What stands out at this site? A lysine in a loop of the target, beside a proline: a positive charge next to a nonpolar surface. The target is dihydrofolate reductase from Vallitalea, an enzyme that makes tetrahydrofolate, and the binder is a 90-residue helical miniprotein.

Are these laboratory results? No: every structure and every binding outcome here is computed, and none is measured.

Target: MNLIVAVDNNWAVGYKGGLLTYLPGDLPYFKEKTMNKVVVMGRKTLESLPKGKPLKGRKNVILTRDKNFSCENTVICHSKDEVIEYIRQFEAEDVLVIGGAEIYNLFMNSCKKAYVTRIYSELPADKYINNMDELENWGITWKSDINVHEGIEYQWTLYENREM

Starting design: MITSEAIKTLKKLLKDEEARKEQKEAVRYYAEKLGDEESLKIAKIIASLIERAGYEEEVSDEKAIRILRLMEKAGFSDQEIYNIVYAKLL

Here is the predicted structure of the unmutated complex.
């Protein structure tokens, strides 16, 4: 399985139940990487999507401890192990974790690749993931050119896990 | 949330019938979630402006800005406004 995430200089991923900042230029990249694939997310991430609905054209796997939770057109799992068992039927490259912070941190060591949008700023934030630059098993293997939106620089990067 | 890219993107998507449908649905959803009478009234105005944009030859910056400001006045958060404007692109 892989992950896709946008982080600031402090490896923040969220603020007040939403994105750190709004980068419309990152949307085509996210869609390209996730379309026709399996996406794994927490319940709060699902609730942050447009109208609280699952992403079209993708198989949406929701991890929640709430055994009464249901949502149309989703697969509900209640543990890390249930997610791992469910995704065995798919190729590893066709499964992406898309958030939030708790879900990224829970699955990070199970991922082979991480598509990391680096936002070169320090943003208001209340959700963080582990700093992959401090993890010895993770290394950068590719970077895009620098992009700019409303004065904020950002860059697409690929991290690869040497222990997967 | 009123940026040049948001204005440009909204003007473009207002010419797309499927995008207008998704935008109107999201406006209704977030207004119903807020639940107060003022938000619901403003949401109806926003939905009417979105619908009428499909029959206009071109959408001005001023009209796009008005729609965005009405979303703020309705009490929608930055995340909710982002979701309304960019719904089709996700």
């Amino acid at each position: 399985m892989n992950l896709i995430v946008a982080v600031d200089n402090n490896w923040a991923v969220g603020y007040k139940g939403g994105l750190l900042t709004y980068l419309p230029g990152d949307l085509p990249y996210f869609k390209e990487k996730t379309m026709n694939k399996v996406v794994v997310m927490g319940r709060k991430t699902l609730e942050s999507l447009p109208k609280g609905k699952p992403l079209k054209g993708r198989k949406n796997v929701i991890l929640t401890r709430d055994k009464n939770f249901s949502c149309e057109n989703t697969v509900i799992c209640h543990s890390k192990d249930e997610v791992i068992e469910y995704i065995r039927q798919f190729e590893a490259e066709d499964v992406l974790v898309i958030g939030g912070a708790e879900i990224y941190n829970l699955f990070m060591n199970s991922c082979k690749k991480a598509y990391v949008t680096r936002i070169y700023s320090e943003l208001p934030a209340d959700k963080y993931i582990n700093n992959m630059d401090e993890l010895e098993n993770w290394g950068i293997t590719w970077k895009s050119d620098i992009n700019v939106h409303e004065g904020i620089e950002y860059q697409w990067t690929l991290y690869e896990n040497r222990e997967m | 949330m009123i940026t040049s890219e948001a204005i440009k993107t909204l003007k473009k998507l207002l010419k797309d019938e499927e995008a207008r449908k998704e935008q109107k649905e999201a406006v209704r959803y977030y207004a119903e979630k807020l639940g107060d009478e003022e938000s619901l009234k403003i949401a109806k105005i926003i939905a009417s402006l979105i619908e009428r944009a499909g029959y206009e030859e071109e959408v001005s910056d001023e009209k796009a800005i008005r729609i965005l400001r009405l979303m703020e006045k309705a009490g929608f958060s930055d995340q909710e406004i982002y979701n309304i404007v960019y719904a089709k692109l996700l």

Where does the starting design touch the target? The lysine is Lys51. On binder helix 2, Glu25 forms a salt bridge with it, Ala26 and Tyr29 lie against it, and Tyr30 hydrogen-bonds to its backbone; Glu22 pairs with target Lys56. Binder helix 5 and the chain end cover target Tyr22, Leu27 and Pro50. Glu5, on helix 1, reaches target Pro24 and His149.

Each mutant below is compared with the template, meaning the best design so far. The starting design is the first template.

**Mutant 1: Y86T**

Is binding lost with Y86T?

Prediction: Yes, binding declines, and the template stays. Tyr86, on helix 5, rests against target Pro24 and Leu27; Thr86 keeps only Leu27. Elsewhere, binder Glu5 loses its hydrogen bond to target His149 and ends up near Glu150, a like charge. A likely reason is that threonine, small and not aromatic, covers less of this nonpolar patch.

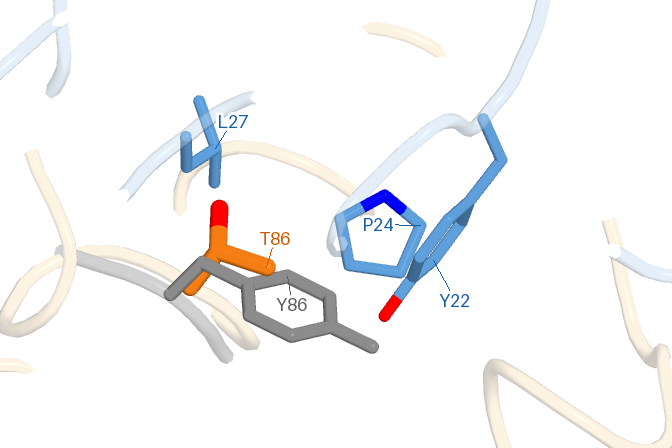
Close-up of Y86T, with the old side chain in gray, the new one in orange and target residues Tyr22, Pro24 and Leu27 in blue. In every panel, a dashed line is a polar contact in that particular model; the description keeps to bonds found in a majority of the models.

**Mutant 2: E22G**

We are deciding which designs to keep, so should the E22G mutant bind the target worse than the template?

Prediction: Yes, far worse, so the template is unchanged. Glu22, on helix 2, forms a salt bridge with target Lys56. With Gly22 the model can no longer place the binder reliably, so there are no new contacts to read. Glycine has no charged side chain to answer the lysine, which probably matters here.

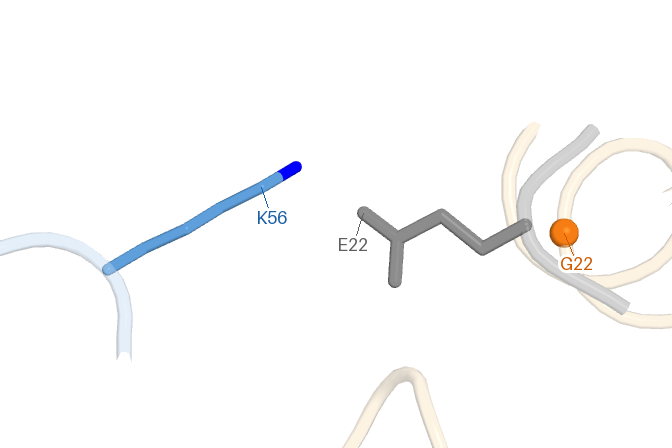
Close-up of E22G, with target residue Lys56.

**Mutant 3: E22R**

Hypothetically, would E22R make this binder worse at binding the target, or better?

Prediction: Much worse; the template holds. The replacement is at the same helix 2 position, where Glu22 pairs with target Lys56. Again the binder has no dependable placement. Arginine reverses the charge, so repulsion from the target's lysines is a plausible cause.

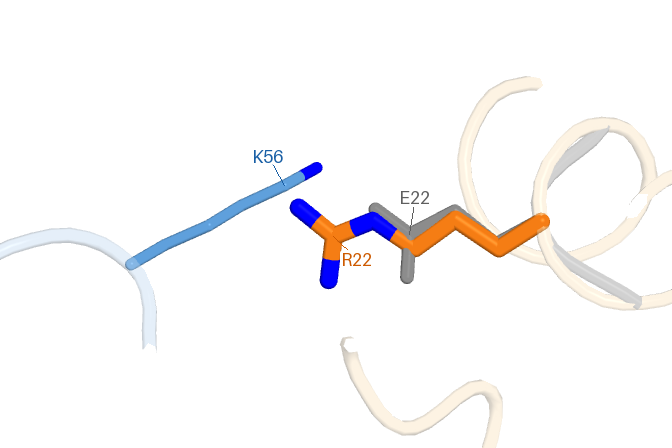
Close-up of E22R, laid onto the earlier design's pose, with target residue Lys56.

**Mutant 4: T3F/A26Y**

What is the effect of T3F/A26Y on the affinity of the binder for the target?

Prediction: Affinity decreases sharply, and neither replacement is kept. In the template, Thr3, near the start of the chain, touches target Glu150, and Ala26, on helix 2, lies against Lys51. The mutant's placement is too uncertain to show what Phe3 or Tyr26 does. Both new side chains are much bulkier, so crowding is possible, but the pair cannot be separated.

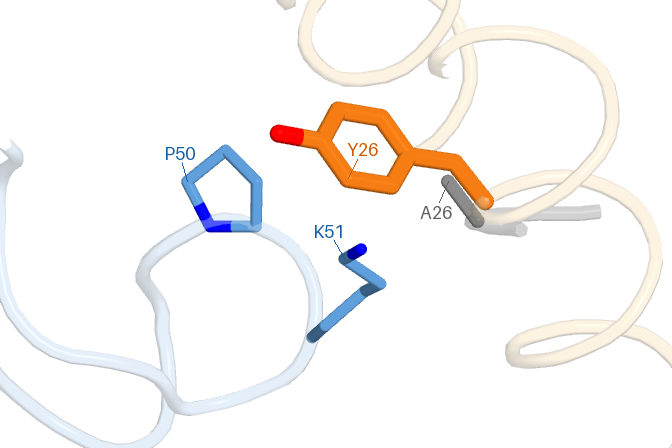
Close-up of A26Y, with target residues Pro50 and Lys51.

**Mutant 5: E22D/K88R**

Does E22D/K88R help or hurt?

Prediction: Neither; it ranks about level with the template, which stays. Asp22 forms its salt bridge with target Lys51 instead of Lys56. At position 88, on helix 5, lysine and arginine alike make only slight contact with target Lys31. Both replacements preserve charge, which may be why little changes.

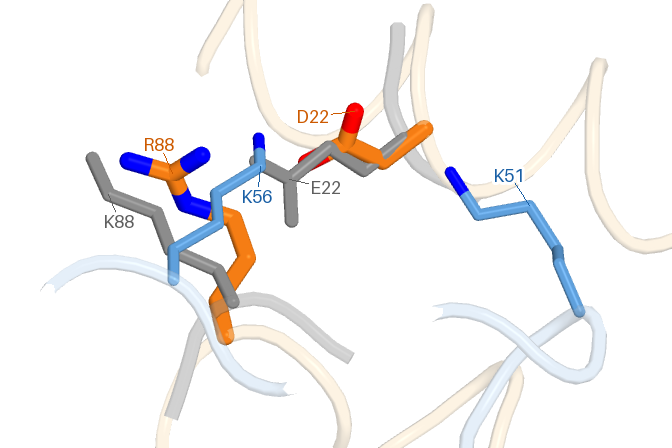
Close-up of E22D/K88R, with target residues Lys51 and Lys56.

**Mutant 6: Q79S**

Is the Q79S mutant predicted to be the better binder here?

Prediction: No, it is predicted worse, and the template stays. Gln79, on helix 5, touches target Gly18 and Tyr22, and hydrogen-bonds to the backbone of Leu19 and, through its own backbone, to Tyr22. Ser79 retains all of these. The losses lie elsewhere: Ala26 leaves Lys51, Tyr30 gives up its hydrogen bond there, and Leu90 leaves Phe30. Why a shorter side chain at 79 should cause this is not clear from the contacts.

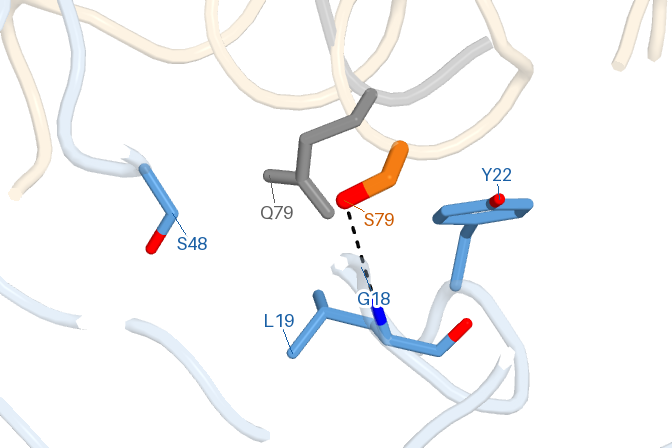
Close-up of Q79S, with target residues Gly18, Leu19, Tyr22 and Ser48.

**Mutant 7: L90K**

Is binding lost with L90K?

Prediction: Yes, binding falls steeply, and the template remains. Leu90, the last residue, sits among target Leu27, Phe30 and Pro50, while its backbone hydrogen-bonds to Arg58. With Lys90 the model finds no trustworthy placement. A charged side chain probably suits these nonpolar neighbors poorly.

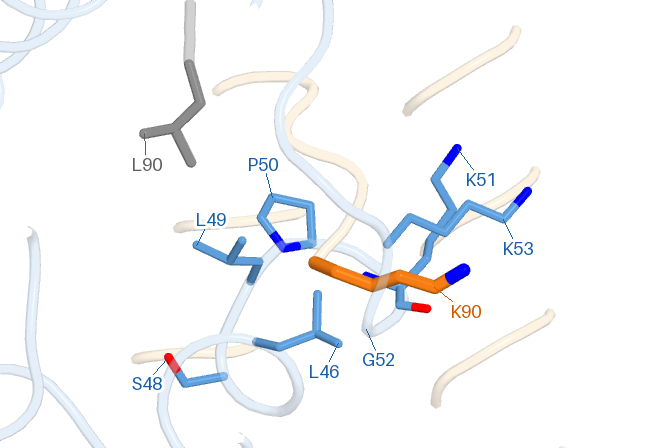
Close-up of L90K, laid onto the earlier design's pose, with target residues Leu46, Ser48, Leu49, Pro50, Lys51, Gly52 and Lys53.

**Mutant 8: L90F**

Should the L90F mutant bind the target worse than the template, if we must choose which to keep?

Prediction: No, it should bind better, and L90F joins the template. Phe90 still meets target Leu27 and Pro50, exchanges Phe30 for Leu55, and keeps the backbone hydrogen bond to Arg58. Binder Glu22 also gains a salt bridge with Lys51. The larger, aromatic side chain probably fills this nonpolar area more fully.

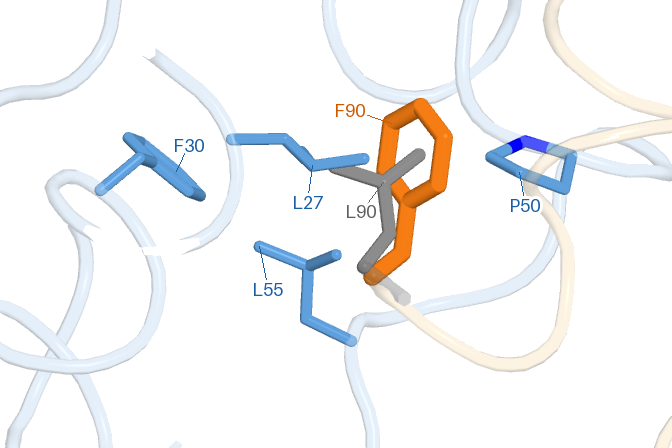
Close-up of L90F, with target residues Leu27, Phe30, Pro50 and Leu55.

**Mutant 9: E5Y/E25S**

Hypothetically, would E5Y/E25S make the binder worse or better?

Prediction: Better, and both replacements carry forward. On helix 1, Tyr5 still lies against target Pro24 and His149, without the hydrogen bond Glu5 makes to His149. On helix 2, Ser25 trades a salt bridge with Lys51 for a hydrogen bond and direct contact. Aromatic Tyr5 may suit its proline and histidine neighbors, but the pair was tested only together.

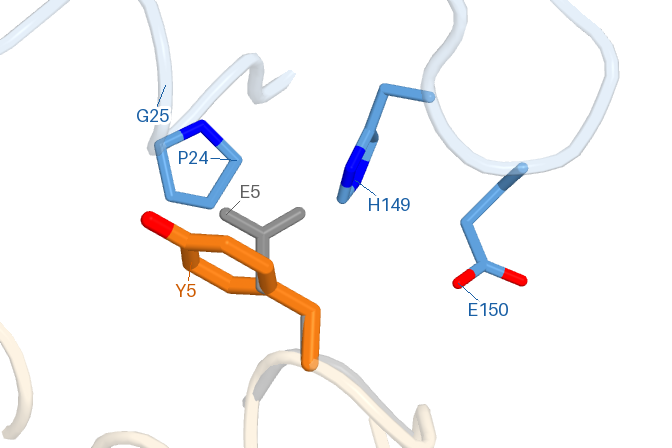
Close-up of E5Y, with target residues Pro24, Gly25, His149 and Glu150.

**Mutant 10: N83M**

What does N83M do to the affinity of the binder for the target?

Prediction: No discernible effect, so the template keeps Asn83. On helix 5, Asn83 hydrogen-bonds to the backbone of target Ser48 and touches Pro50. Met83 loses that bond, keeps Pro50 and adds Leu19. Extra nonpolar contact may roughly offset the lost polar one.

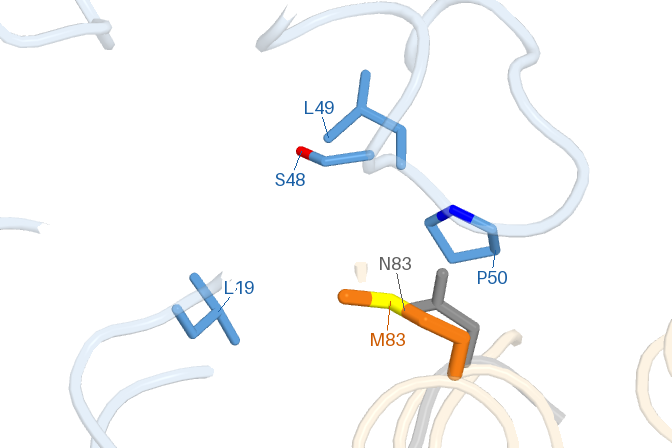
Close-up of N83M, with target residues Leu19, Ser48, Leu49 and Pro50.

**Mutant 11: A26L/Y29F/Y86W/K88P**

Does A26L/Y29F/Y86W/K88P help or hurt?

Prediction: It hurts, and none of the four is kept. On helix 2, Leu26 adds target Pro50 to its contact with Lys51, and Phe29 stays against Lys51 as Tyr29 does. On helix 5, Trp86 keeps Leu27 but loses Pro24, and Pro88 loses the backbone hydrogen bond to Lys31. Glu22 and Ser25 also lose contacts with Lys51. The helix 5 losses are suspects, but no single replacement can be blamed.

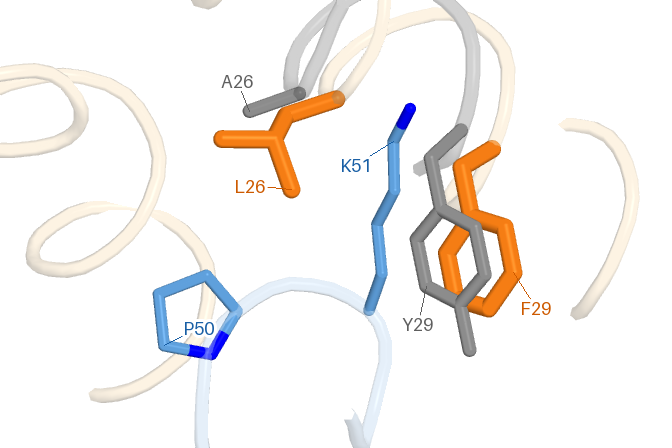
Close-up of A26L and Y29F, with target residues Pro50 and Lys51.

**Mutant 12: S25D/A26I/Y29F/N83H**

Is the S25D/A26I/Y29F/N83H mutant predicted to be the better binder?

Prediction: Yes, predicted better, and all four replacements enter the template. On helix 2, Asp25 forms a salt bridge with target Lys51, while Ile26 and Phe29 remain against that residue. On helix 5, His83 keeps the hydrogen bond to the backbone of Ser48 and the contact with Pro50, and adds Leu49. Opposite charge at 25 plausibly helps, though the gain belongs to the set.

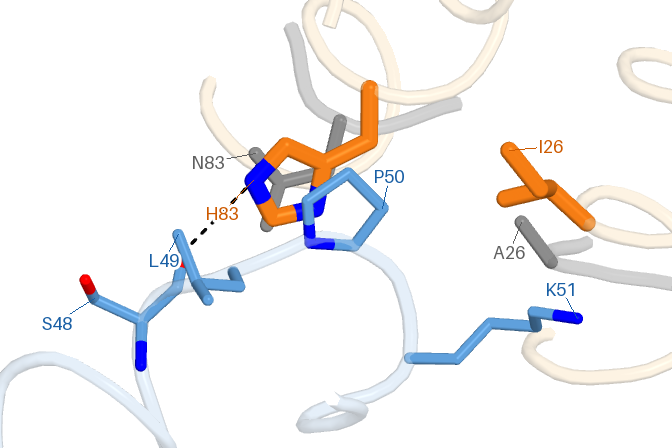
Close-up of N83H and A26I, with target residues Ser48, Leu49, Pro50 and Lys51.

**Mutant 13: S4T/Y30T**

Is binding lost with S4T/Y30T?

Prediction: Yes, binding weakens, and the template stands. Position 4, on helix 1, has no lasting contact with the target before or after. On helix 2, Tyr30 lies against target Lys51 and hydrogen-bonds to its backbone; Thr30 does neither. The smaller side chain at 30 is the likelier cause, though the two were not tested apart.

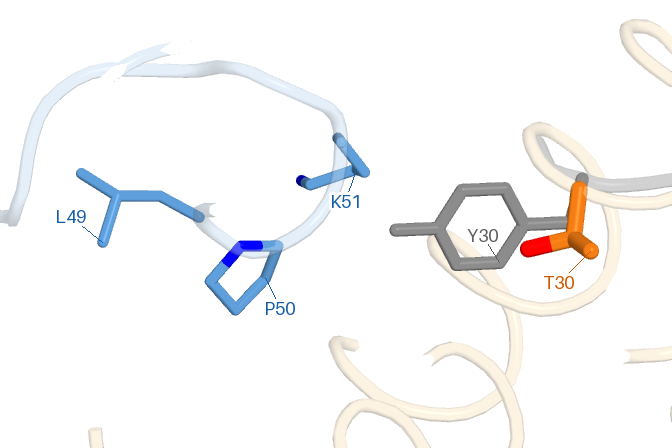
Close-up of Y30T, with target residues Leu49, Pro50 and Lys51.

**Mutant 14: Y5S/L89W**

If only the stronger design is kept, does Y5S/L89W bind worse than the template?

Prediction: Yes, worse, so the template is retained. Ser5 loses Tyr5's contacts with target Pro24 and His149, gaining a backbone hydrogen bond to Glu150. On helix 5, Trp89 keeps Leu27 and adds Pro28, but nearby Gln79 leaves Tyr22 and Tyr82 leaves Pro24. Losing an aromatic side chain at 5 may contribute; the pair leaves this open.

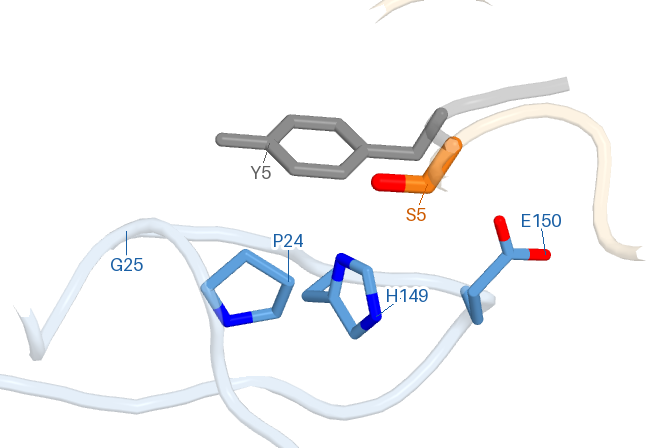
Close-up of Y5S, with target residues Pro24, Gly25, His149 and Glu150.

**Mutant 15: I26Q/Q79N**

Hypothetically, is the binder better or worse with I26Q/Q79N?

Prediction: Far worse; neither replacement is kept. Yet Gln26 still touches target Lys51, and Asn79 keeps its contacts with Tyr22 while adding a hydrogen bond to the backbone of Ser48. Glu22 switches its salt bridge from Lys56 to Lys51. These contacts do not explain so large a drop.

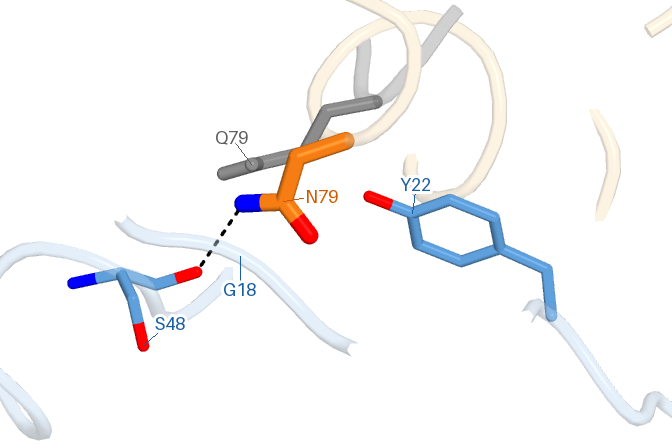
Close-up of Q79N, with target residues Gly18, Tyr22 and Ser48.

**Mutant 16: S4A/Q79Y/H83F/K88H**

How does S4A/Q79Y/H83F/K88H affect the affinity of the binder for the target?

Prediction: Affinity drops greatly, and the template stays. Tyr79 gains contacts with target Gly18, Leu19 and the Ser48 backbone. Phe83 touches Ser48, Leu49 and Pro50 but loses His83's hydrogen bond. Ala4 still makes no lasting contact, and His88 keeps the backbone bond to Lys31. On helix 2, Tyr30 loses both its contacts with Lys51. That loss may matter, but the four replacements cannot be untangled.

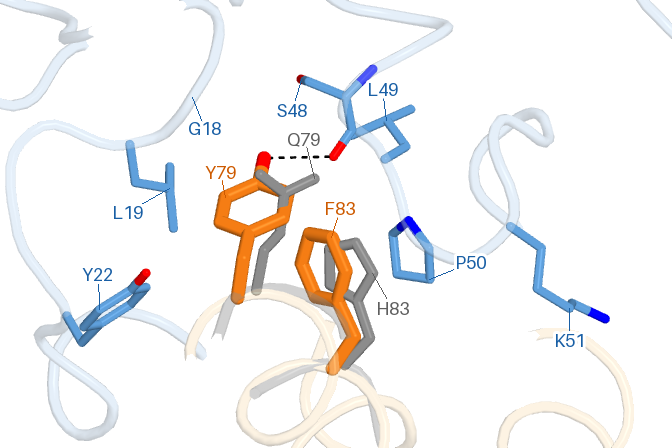
Close-up of Q79Y and H83F, with target residues Gly18, Leu19, Tyr22, Ser48, Leu49, Pro50 and Lys51.

**The overall best**

Which design finishes first? The template from mutant 12, carrying E5Y/E25D/A26I/Y29F/N83H/L90F relative to the start, is predicted to bind far better than the starting design.

Final design: MITSYAIKTLKKLLKDEEARKEQKDIVRFYAEKLGDEESLKIAKIIASLIERAGYEEEVSDEKAIRILRLMEKAGFSDQEIYHIVYAKLF

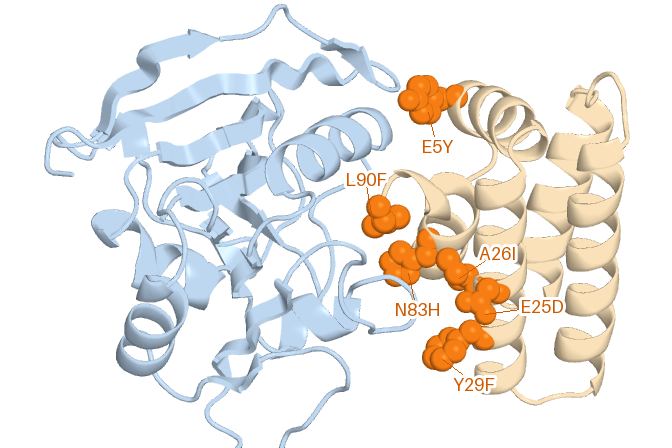
The whole final complex, with the target in pale blue, the binder in pale orange and the side chains that differ from the start as orange spheres.

**What this target wants**

What do the predictions favor? Near target Lys51 and Lys56, they favor an acid at binder position 22: glycine and arginine each fail badly alone, while aspartate, tested with K88R, holds level. Position 25 is less strict, since serine and aspartate both appear in improved sets.

Around target Leu27 and Pro50, position 90 wants a large nonpolar side chain: phenylalanine beats leucine, and lysine fails. Position 86 favors tyrosine over threonine; tryptophan appears only in a weaker set.

Which other positions deserve care? Glutamine at 79 is best left alone: serine is worse by itself, and asparagine and tyrosine appear only in much weaker sets. Tyrosine looks useful at 5 and 30, and isoleucine at 26, but that evidence comes from combined replacements. Position 83 tolerates methionine, and histidine there belongs to an improved set.

What should be avoided? Positive charge at 22 or 90, and the assumption that more contacts mean stronger predicted binding: some mutants keep or gain contacts and still rank far worse.